Designing a minibinder for a Pseudomonas four-cysteine protein

The target is a Pseudomonas protein of the VF_A0006 four-cysteine family, and the sequence used may be just one domain of it.

Target sequence: MSYKVSAICFLVMAFSSGAFADDDEYNACLLQYQKDAKTNLSAYLIEYACRKTYQEGAFLLGKEKAYYECLLKNIPGVENSMAVNQIQNACRRQYLE

The starting binder has 84 residues: DEESEELDEFIENQFKIFKQYGKMAKKAPGKGNEEAFKLFQQMLSALIKLREARKNGGSPEEIEQLLEKFLILSFEFQEVMFNQ

The predicted pose of the binder on its target:
């Protein structure tokens, strides 16, 4: 009886480990890019791009991936919220529209 | 300064866009995402507060916080309208 319970717990942990692998990439993304966030809007968009890429991207289209990568590449270090907003719009136009 | 003038122009342009969107919504009644409508109302409220803070000599920190709130809401609205 206890052996079958242990086997069930092992399968649940195996699925949880898969989810944690996605969380590991998400956390690495945050660590890489959030250190250079200079505005609250930057921090918001960086988290959004990391989450969309590594936690919500099971069937991510290539253009969506390119859009999120455009945000992560161009937003860090920008000190002006209006400029961050303009960058987000430029990435959207270039890859999603 | 030039950043203040750009911000004031941005604010007024956003009000023009909201007026135009409201006119289009009236022409197509009965269509609406409830989440999008709530975000639209939150954006308009944030924009009004931002303009009022600009007119009343709000601190640069207050102005930046209100601007960022509006921009985040605007991004969320775009996501609801264009991504389903």
């Amino acid at each position: 009886m206890s052996y079958k319970v242990s086997a069930i717990c092992f399968l649940v942990m195996a699925f949880s480990s898969g989810a944690f692998a996605d969380d590991d990439e998400y956390n690495a993304c945050l660590l890489q890019y959030q250190k250079d966030a200079k505005t609250n809007l930057s921090a918001y968009l960086i988290e959004y791009a990391c989450r969309k890429t590594y936690q919500e991207g099971a069937f991510l289209l290539g253009k969506e991936k390119a859009y999120y990568e455009c945000l992560l590449k161009n937003i860090p270090g920008v000190e002006n919220s209006m400029a961050v907003n303009q960058i987000q719009n430029a990435c959207r136009r270039q890859y999603l529209e | 300064d030039e950043e203040s003038e750009e911000l004031d122009e941005f604010i007024e342009n956003q009000f023009k866009i909201f007026k135009q969107y409201g006119k289009m919504a009236k022409k197509a009644p009965g269509k609406g995402n409830e989440e999008a409508f709530k975000l639209f109302q939150q954006m308009l409220s944030a924009l009004i507060k931002l303009r009022e803070a600009r007119k009343n000599g709000g601190s640069p920190e207050e102005i930046e916080q209100l601007l960022e709130k509006f921009l985040i809401l605007s991004f969320e609205f775009q996501e609801v309208m264009f991504n389903q």

The site is mostly helical. It includes the target's hydrophobic Leu41, Leu45 and Met82, aromatic Tyr44 and Tyr48, and polar Asn40, Ser81, Gln88 and Arg92. The binder approaches it mainly with its third helix. No binder here has been made or tested, so structures and binding effects alike are computed. Each variant is built on, and compared with, the best design so far, called the working design.

Q: Should I expect Phe10 to Ile with Gln20 to Arg to leave binding intact, or change it?

A: Change it, for the worse, by prediction. In the binder's first helix, Phe10 rests against target Met82, while the smaller Ile hardly reaches it. Position 20 has no lasting contact either way, and binder Glu79 loses its salt bridge to target Arg92. Aromatic rings pack well against methionine, so removing the ring is a plausible cause, though it is not tested alone.

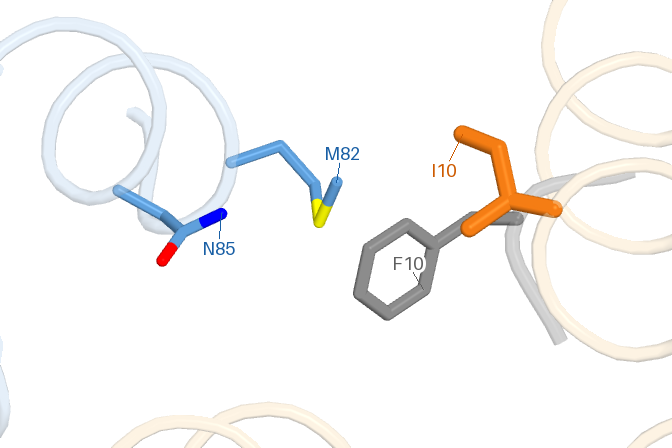
Phe10 to Ile near target Met82 and Asn85, with the old side chain gray, the new one orange and target residues blue. The close-ups each come from a single predicted structure, whose polar contacts are dashed; only those that persist from model to model count as bonds in the text.

Q: Do Glu68 to Lys, Phe75 to His, Glu79 to Arg and Asn83 to Asp leave the binder binding better or worse?

A: Far worse, in the prediction. The variant cannot be placed reliably, so only the old contacts offer clues. Along the third helix, Glu68 hydrogen-bonds to target Asn40, Leu41 and Ser81; Phe75 nestles among target Tyr44, Leu45, Tyr48 and Gln88; and Glu79 binds target Tyr48 and Arg92. Reversing two charges and making that ring polar could each do harm. Asn83, in the final loop, has no stable contact to lose.

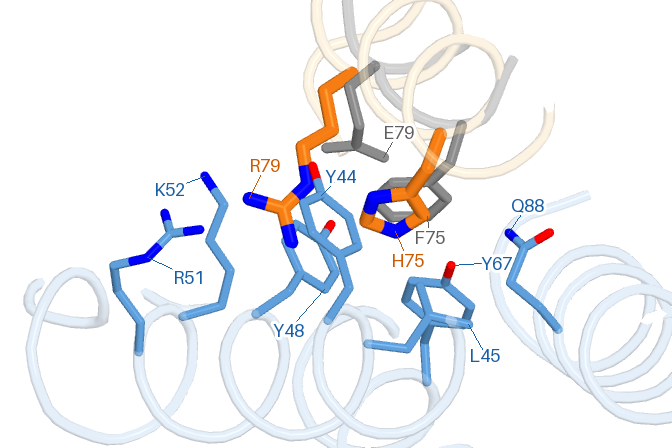
Phe75 to His and Glu79 to Arg, overlaid on the earlier design's pose, near target Tyr44, Leu45, Tyr48 and Gln88.

Q: Is the variant with only Glu68 to Lys predicted to be the better binder?

A: No, it is predicted far worse, again with no trustworthy placement. The Glu68 carboxylate can accept hydrogen bonds from the backbone of target Asn40 and Leu41, near the start of a helix, where a negative charge is typically welcome. Lys cannot play that part, which probably explains why this substitution is so damaging by itself.

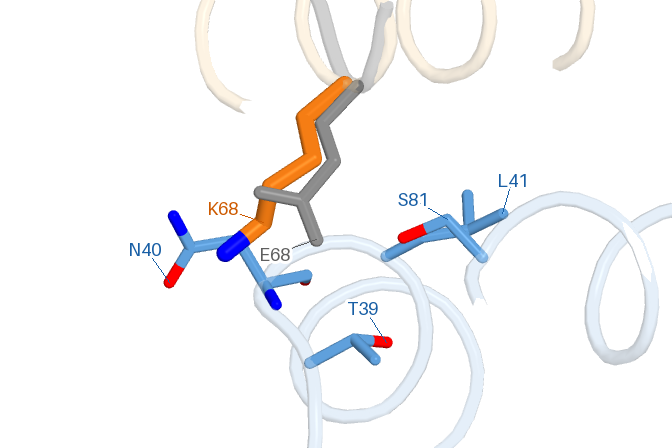
Glu68 to Lys, overlaid on the earlier design's pose, near target Thr39, Asn40, Leu41 and Ser81.

Q: Do Glu3 to Arg, Glu64 to Asn, Leu71 to Phe and Phe75 to Leu raise predicted binding?

A: They don't; they lower it. Leu75 keeps much of the old packing but no longer reaches target Tyr48, a possible cause. Mid-helix, Phe71 retains target Leu41 and Asn85 and trades Ser81 for Met82. Asn64 preserves the hydrogen bond to target Ser81, Arg3 only grazes target Asn80, and binder Glu79 switches its salt bridge from Arg92 to Lys52. These effects cannot be separated.

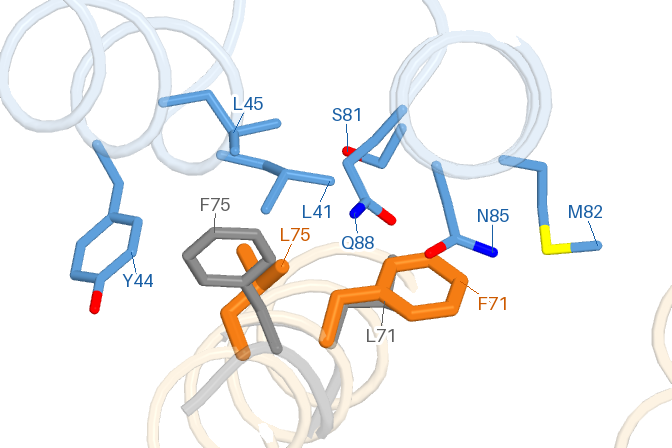
Phe75 to Leu and Leu71 to Phe near target Leu41, Tyr44, Leu45, Met82 and Asn85.

Q: Should I expect Glu3 to Asp to leave binding intact, or change it?

A: Leave it intact, according to the model. This position near the binder's N-terminus makes no persistent contact with either acid, so shortening it has little to disturb.

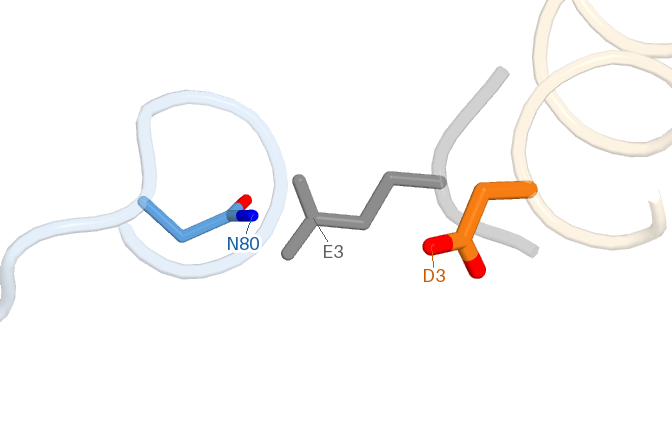
Glu3 to Asp near target Asn80.

Q: Is binding modelled as better or worse with Ser4 to Asp, Glu64 to Gln, Glu76 to Gln and Asn83 to Val?

A: Neither; it looks about equal. Gln64 still hydrogen-bonds to target Ser81, and Gln76 still bonds to and lies against target Tyr44, suggesting that neither contact needs a charge. Positions 4 and 83 stay out of regular contact. Binder Glu79 loses its salt bridge to target Arg92, so that pairing seems dispensable. The starting binder remains the working design.

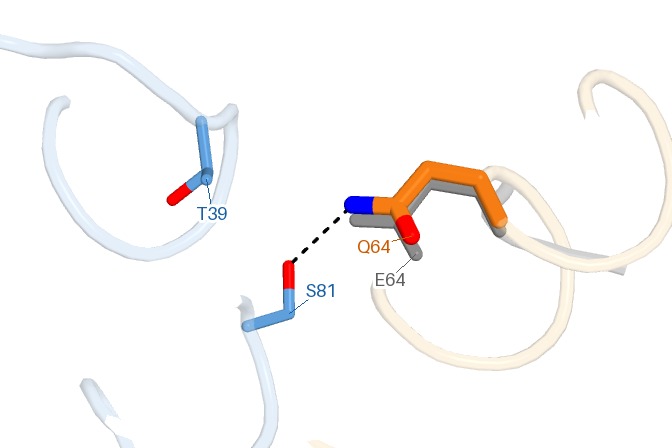
Glu64 to Gln near target Thr39 and Ser81.

Q: Is the Phe82 to Tyr variant predicted to be the better binder?

A: Yes, predicted better, and it becomes the working design. Phe82, at the end of the third helix, has no stable partner. Tyr keeps the ring and adds a hydroxyl that hydrogen-bonds to the target's Glu64. That new bond is the likely source of the gain.

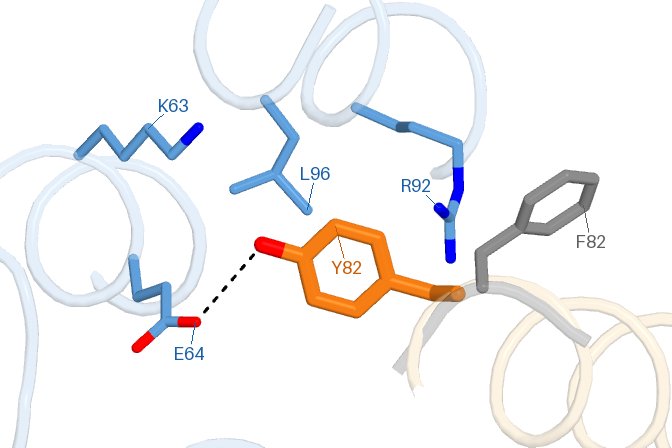
Phe82 to Tyr near target Lys63, Glu64, Arg92 and Leu96.

Q: Do Glu76 to Leu and Gln84 to Asn raise predicted binding?

A: They do, and both are carried forward. Leu76 gives up the hydrogen bond to target Tyr44 but packs against both Tyr44 and Tyr48, whose rings suit a hydrophobic neighbor. Position 84, the binder's last, has no steady contact before or after. Binder Gln78 also gains a hydrogen bond to target Gln88, Glu79 gains one to target Tyr68, and Tyr82 settles against target Glu64. Leu76 looks the likelier contributor, but it is not isolated.

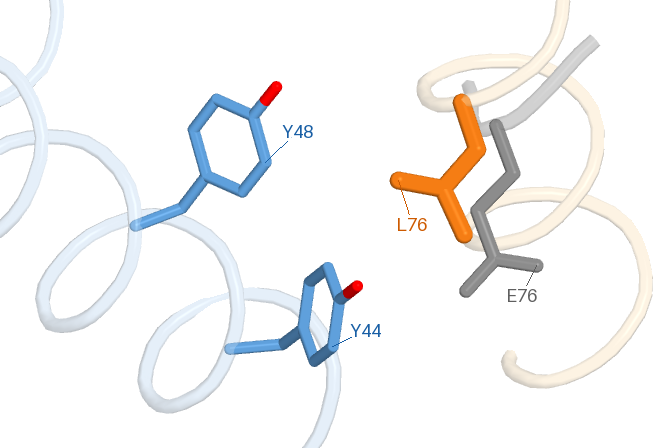
Glu76 to Leu near target Tyr44 and Tyr48.

Q: Should I expect Glu3 to Tyr, Glu64 to Gln, Ile72 to Val and Gln78 to Arg to leave binding intact, or change it?

A: Change it, much for the worse, in the model. Gln78 hydrogen-bonds to target Gln88 and Arg92, whereas Arg78 loses those bonds and brings a positive charge beside Arg92. Repulsion is a reasonable suspect, though not the only one. Gln64 misses target Ser81 this time, and binder Glu79 and Tyr82 lose their holds on target Tyr68 and Glu64, respectively. Val72 keeps Ile's contact with target Tyr44 and adds Asn40 and Leu41, while Tyr3 finds no partner.

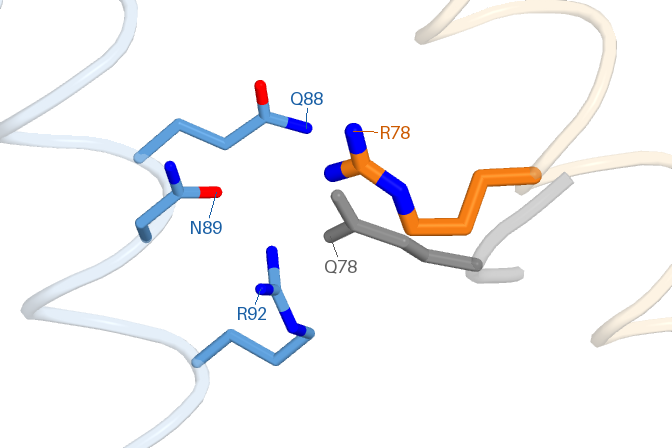
Gln78 to Arg near target Gln88, Asn89 and Arg92.

Q: Is binding predicted to be better or worse with Phe10 to Tyr, Glu35 to Lys, Leu71 to Phe and Asn83 to Val?

A: Better, and all four enter the working design. Phe71 keeps Leu's contacts with target Leu41, Ser81 and Asn85 and extends to Met82, on which Tyr10 still rests. Val83 now leans on target Glu64, while Lys35, in the second helix, stays clear of the target. Binder Gln78 gains a hydrogen bond to target Asn89. Glu68 packs against target Leu41 and Ser81 but loses its bond to the latter, and Tyr82 leaves target Glu64.

Fuller packing may explain the gain, but no substitution can claim it alone. Phe71 appeared earlier in a less favored variant, where it was accompanied by Leu75, among other changes.

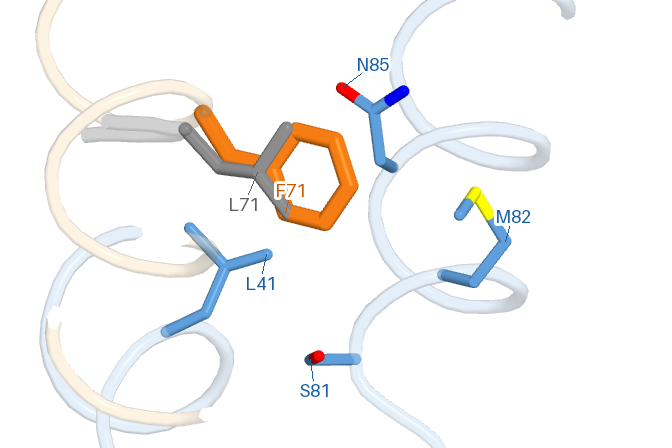
Leu71 to Phe near target Leu41, Ser81, Met82 and Asn85.

Q: Is the variant with Phe71 to His and Leu76 to Ala predicted to be the better binder?

A: No, predicted far worse. The more polar His71 loses target Met82, and Ala76 is too short to reach target Tyr48, Leu76's partner in the working design. Binder Glu64 loses its bond to target Ser81, and Glu68 loosens its grip on target Asn40 and Leu41, although Tyr10 gains a bond to target Asn85. Weakened hydrophobic packing at either substituted position could be responsible.

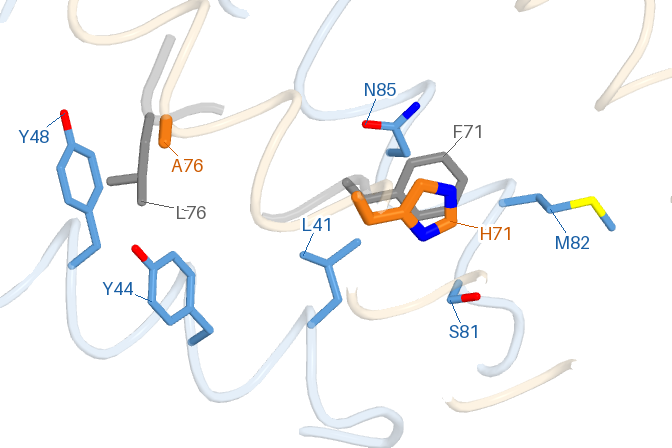
Phe71 to His and Leu76 to Ala near target Leu41, Tyr44, Tyr48 and Met82.

Q: Does Phe71 to Ala raise predicted binding?

A: It doesn't; it lowers it. Ala still touches target Leu41 and Asn85 but loses Ser81 and Met82, and binder Glu68 loses its bonds to the target backbone. New contacts from binder Tyr10, Leu67 and Phe75 evidently do not compensate. Bulk at 71 seems both to fill space and to steady its neighbor Glu68.

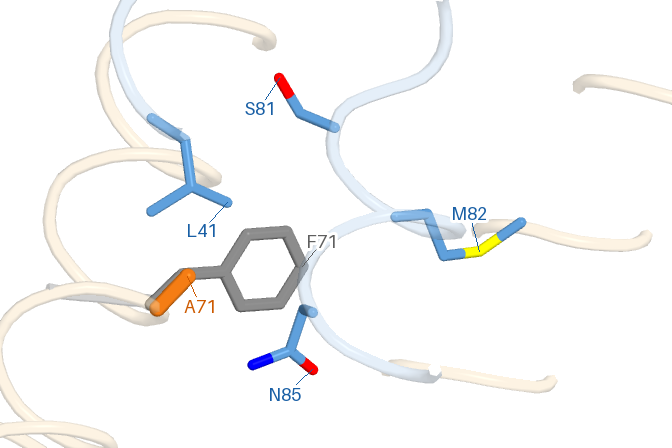
Phe71 to Ala near target Leu41, Ser81, Met82 and Asn85.

Q: Should I expect Phe75 to Leu with Leu76 to Ile to leave binding intact, or change it?

A: Change it, with a large predicted loss. Both positions let go of target Tyr48, and Ile76 merely brushes Tyr44. Binder Glu68 also loses its hold on target Leu41, and Gln78 its bond to Asn89, while Glu79 gains a salt bridge to target Lys52. Both replacements are hydrophobic, so shape and reach appear to matter too.

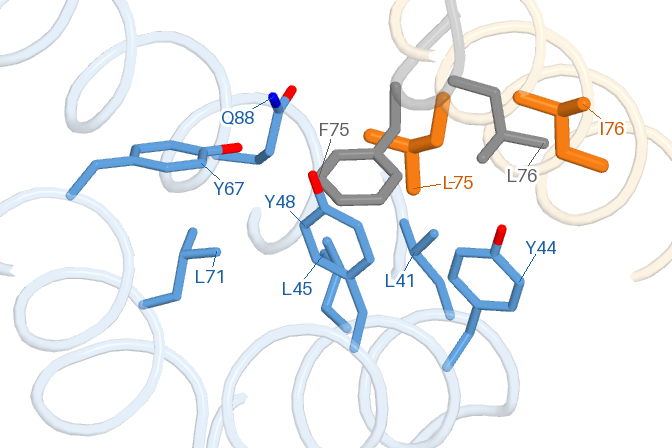
Phe75 to Leu and Leu76 to Ile near target Tyr44, Leu45, Tyr48 and Gln88.

Q: Does Leu76 to Val leave modelled binding better or worse?

A: Far worse. Val loses target Tyr48 and scarcely meets Tyr44. Binder Glu68, Gln78 and Glu79 also lose contacts with target Leu41, Gln88 and Tyr68, respectively. Like Ile, Val branches next to the backbone, which is less favorable in a helix and keeps its bulk close in. Leu, Glu and Gln branch farther out, and all reach a target tyrosine.

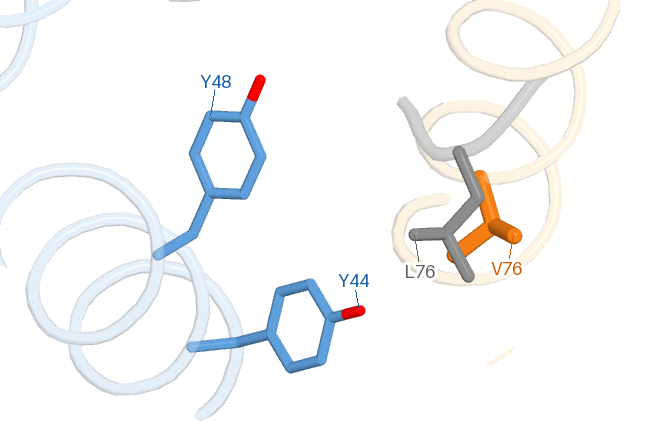
Leu76 to Val near target Tyr44 and Tyr48.

Q: Is the variant with Glu68 to Phe, Phe75 to Leu, Gln78 to Ala and Tyr82 to Glu predicted to be the better binder?

A: No, predicted far worse, with no dependable bound arrangement. Phe68 cannot hydrogen-bond to the target backbone, Leu75 offers less surface, and Ala78 cannot bond to target Gln88, Asn89 or Arg92. In the working design, Tyr82 lies against target Arg92, Leu96 and Glu97 and bonds to Glu97, which an acid might repel. Any of these could contribute.

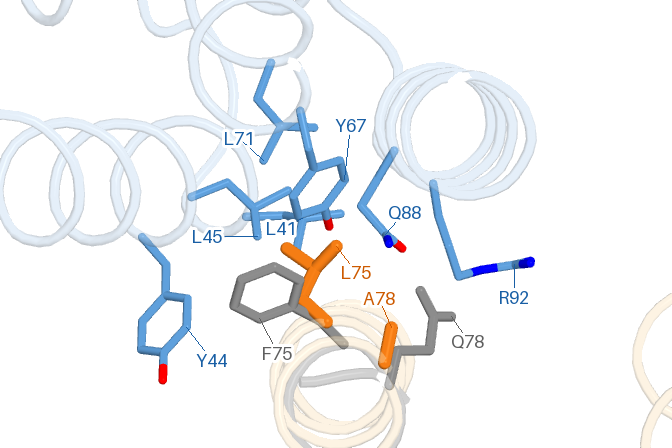
Phe75 to Leu and Gln78 to Ala, overlaid on the earlier design's pose, near target Tyr44, Leu45, Gln88 and Arg92.

Q: Does Glu3 to Ala raise predicted binding?

A: It doesn't; binding is flat. Neither side chain engages the target consistently, matching the result with Asp. Binder Phe75 picks up a contact with target Tyr67 without evident benefit, and the working design keeps Glu3.

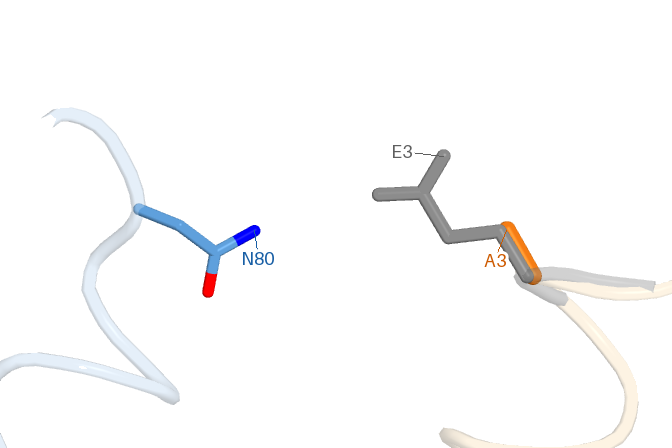
Glu3 to Ala near target Asn80.

Q: Should I expect Glu3 to Leu, Tyr10 to Phe, Glu64 to Gln and Glu79 to Lys to leave binding intact, or change it?

A: Change it, much for the worse, as computed; the variant finds no convincing position. Binder Glu79 packs against and hydrogen-bonds to target Tyr48 and Tyr68, and Lys cannot accept those bonds. That reversal is the leading suspect, since Phe10 and Gln64 have both been tolerated and position 3 makes no steady contact. It is not tested alone, however.

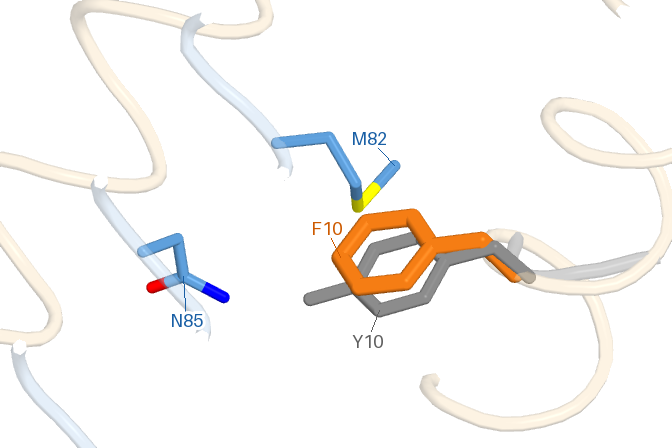
Tyr10 to Phe, overlaid on the earlier design's pose, near target Met82 and Asn85.

The best design overall carries Phe10 to Tyr, Glu35 to Lys, Leu71 to Phe, Glu76 to Leu, Phe82 to Tyr, Asn83 to Val and Gln84 to Asn. It is predicted to bind far better than the start, with a confidently modelled interface.

Final sequence: DEESEELDEYIENQFKIFKQYGKMAKKAPGKGNEKAFKLFQQMLSALIKLREARKNGGSPEEIEQLLEKFFILSFLFQEVMYVN

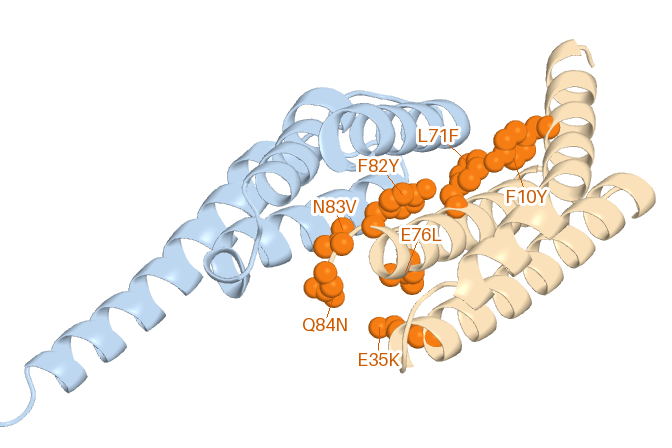
The whole final complex, with the target pale blue, the binder pale orange and side chains that differ from the start as orange spheres.

The predictions favor a binder helix with a hydrophobic center and polar anchors on either side. In the center, they favor Phe71 against target Leu41 and Met82, Phe75 among target Tyr44, Leu45 and Tyr48, and Leu76 against Tyr48. Binder Ile72 adds packing on target Tyr44, and an aromatic ring at 10 covers Met82. On one side, Glu68 should meet the backbone of target Asn40 and Leu41. On the other, the favored residues are neutral Gln78 beside target Arg92, Glu79 accepting bonds from target Tyr48 and Tyr68, and Tyr82 with both ring and hydroxyl. Binder position 3 appears tolerant.

The clearest things to avoid, by prediction, are Lys at 68, Ala at 71 and Val at 76. Evidence from combined substitutions also argues against positive charge at 78 or 79, His at 71 or 75, Leu at 75, and Ala or Ile at 76.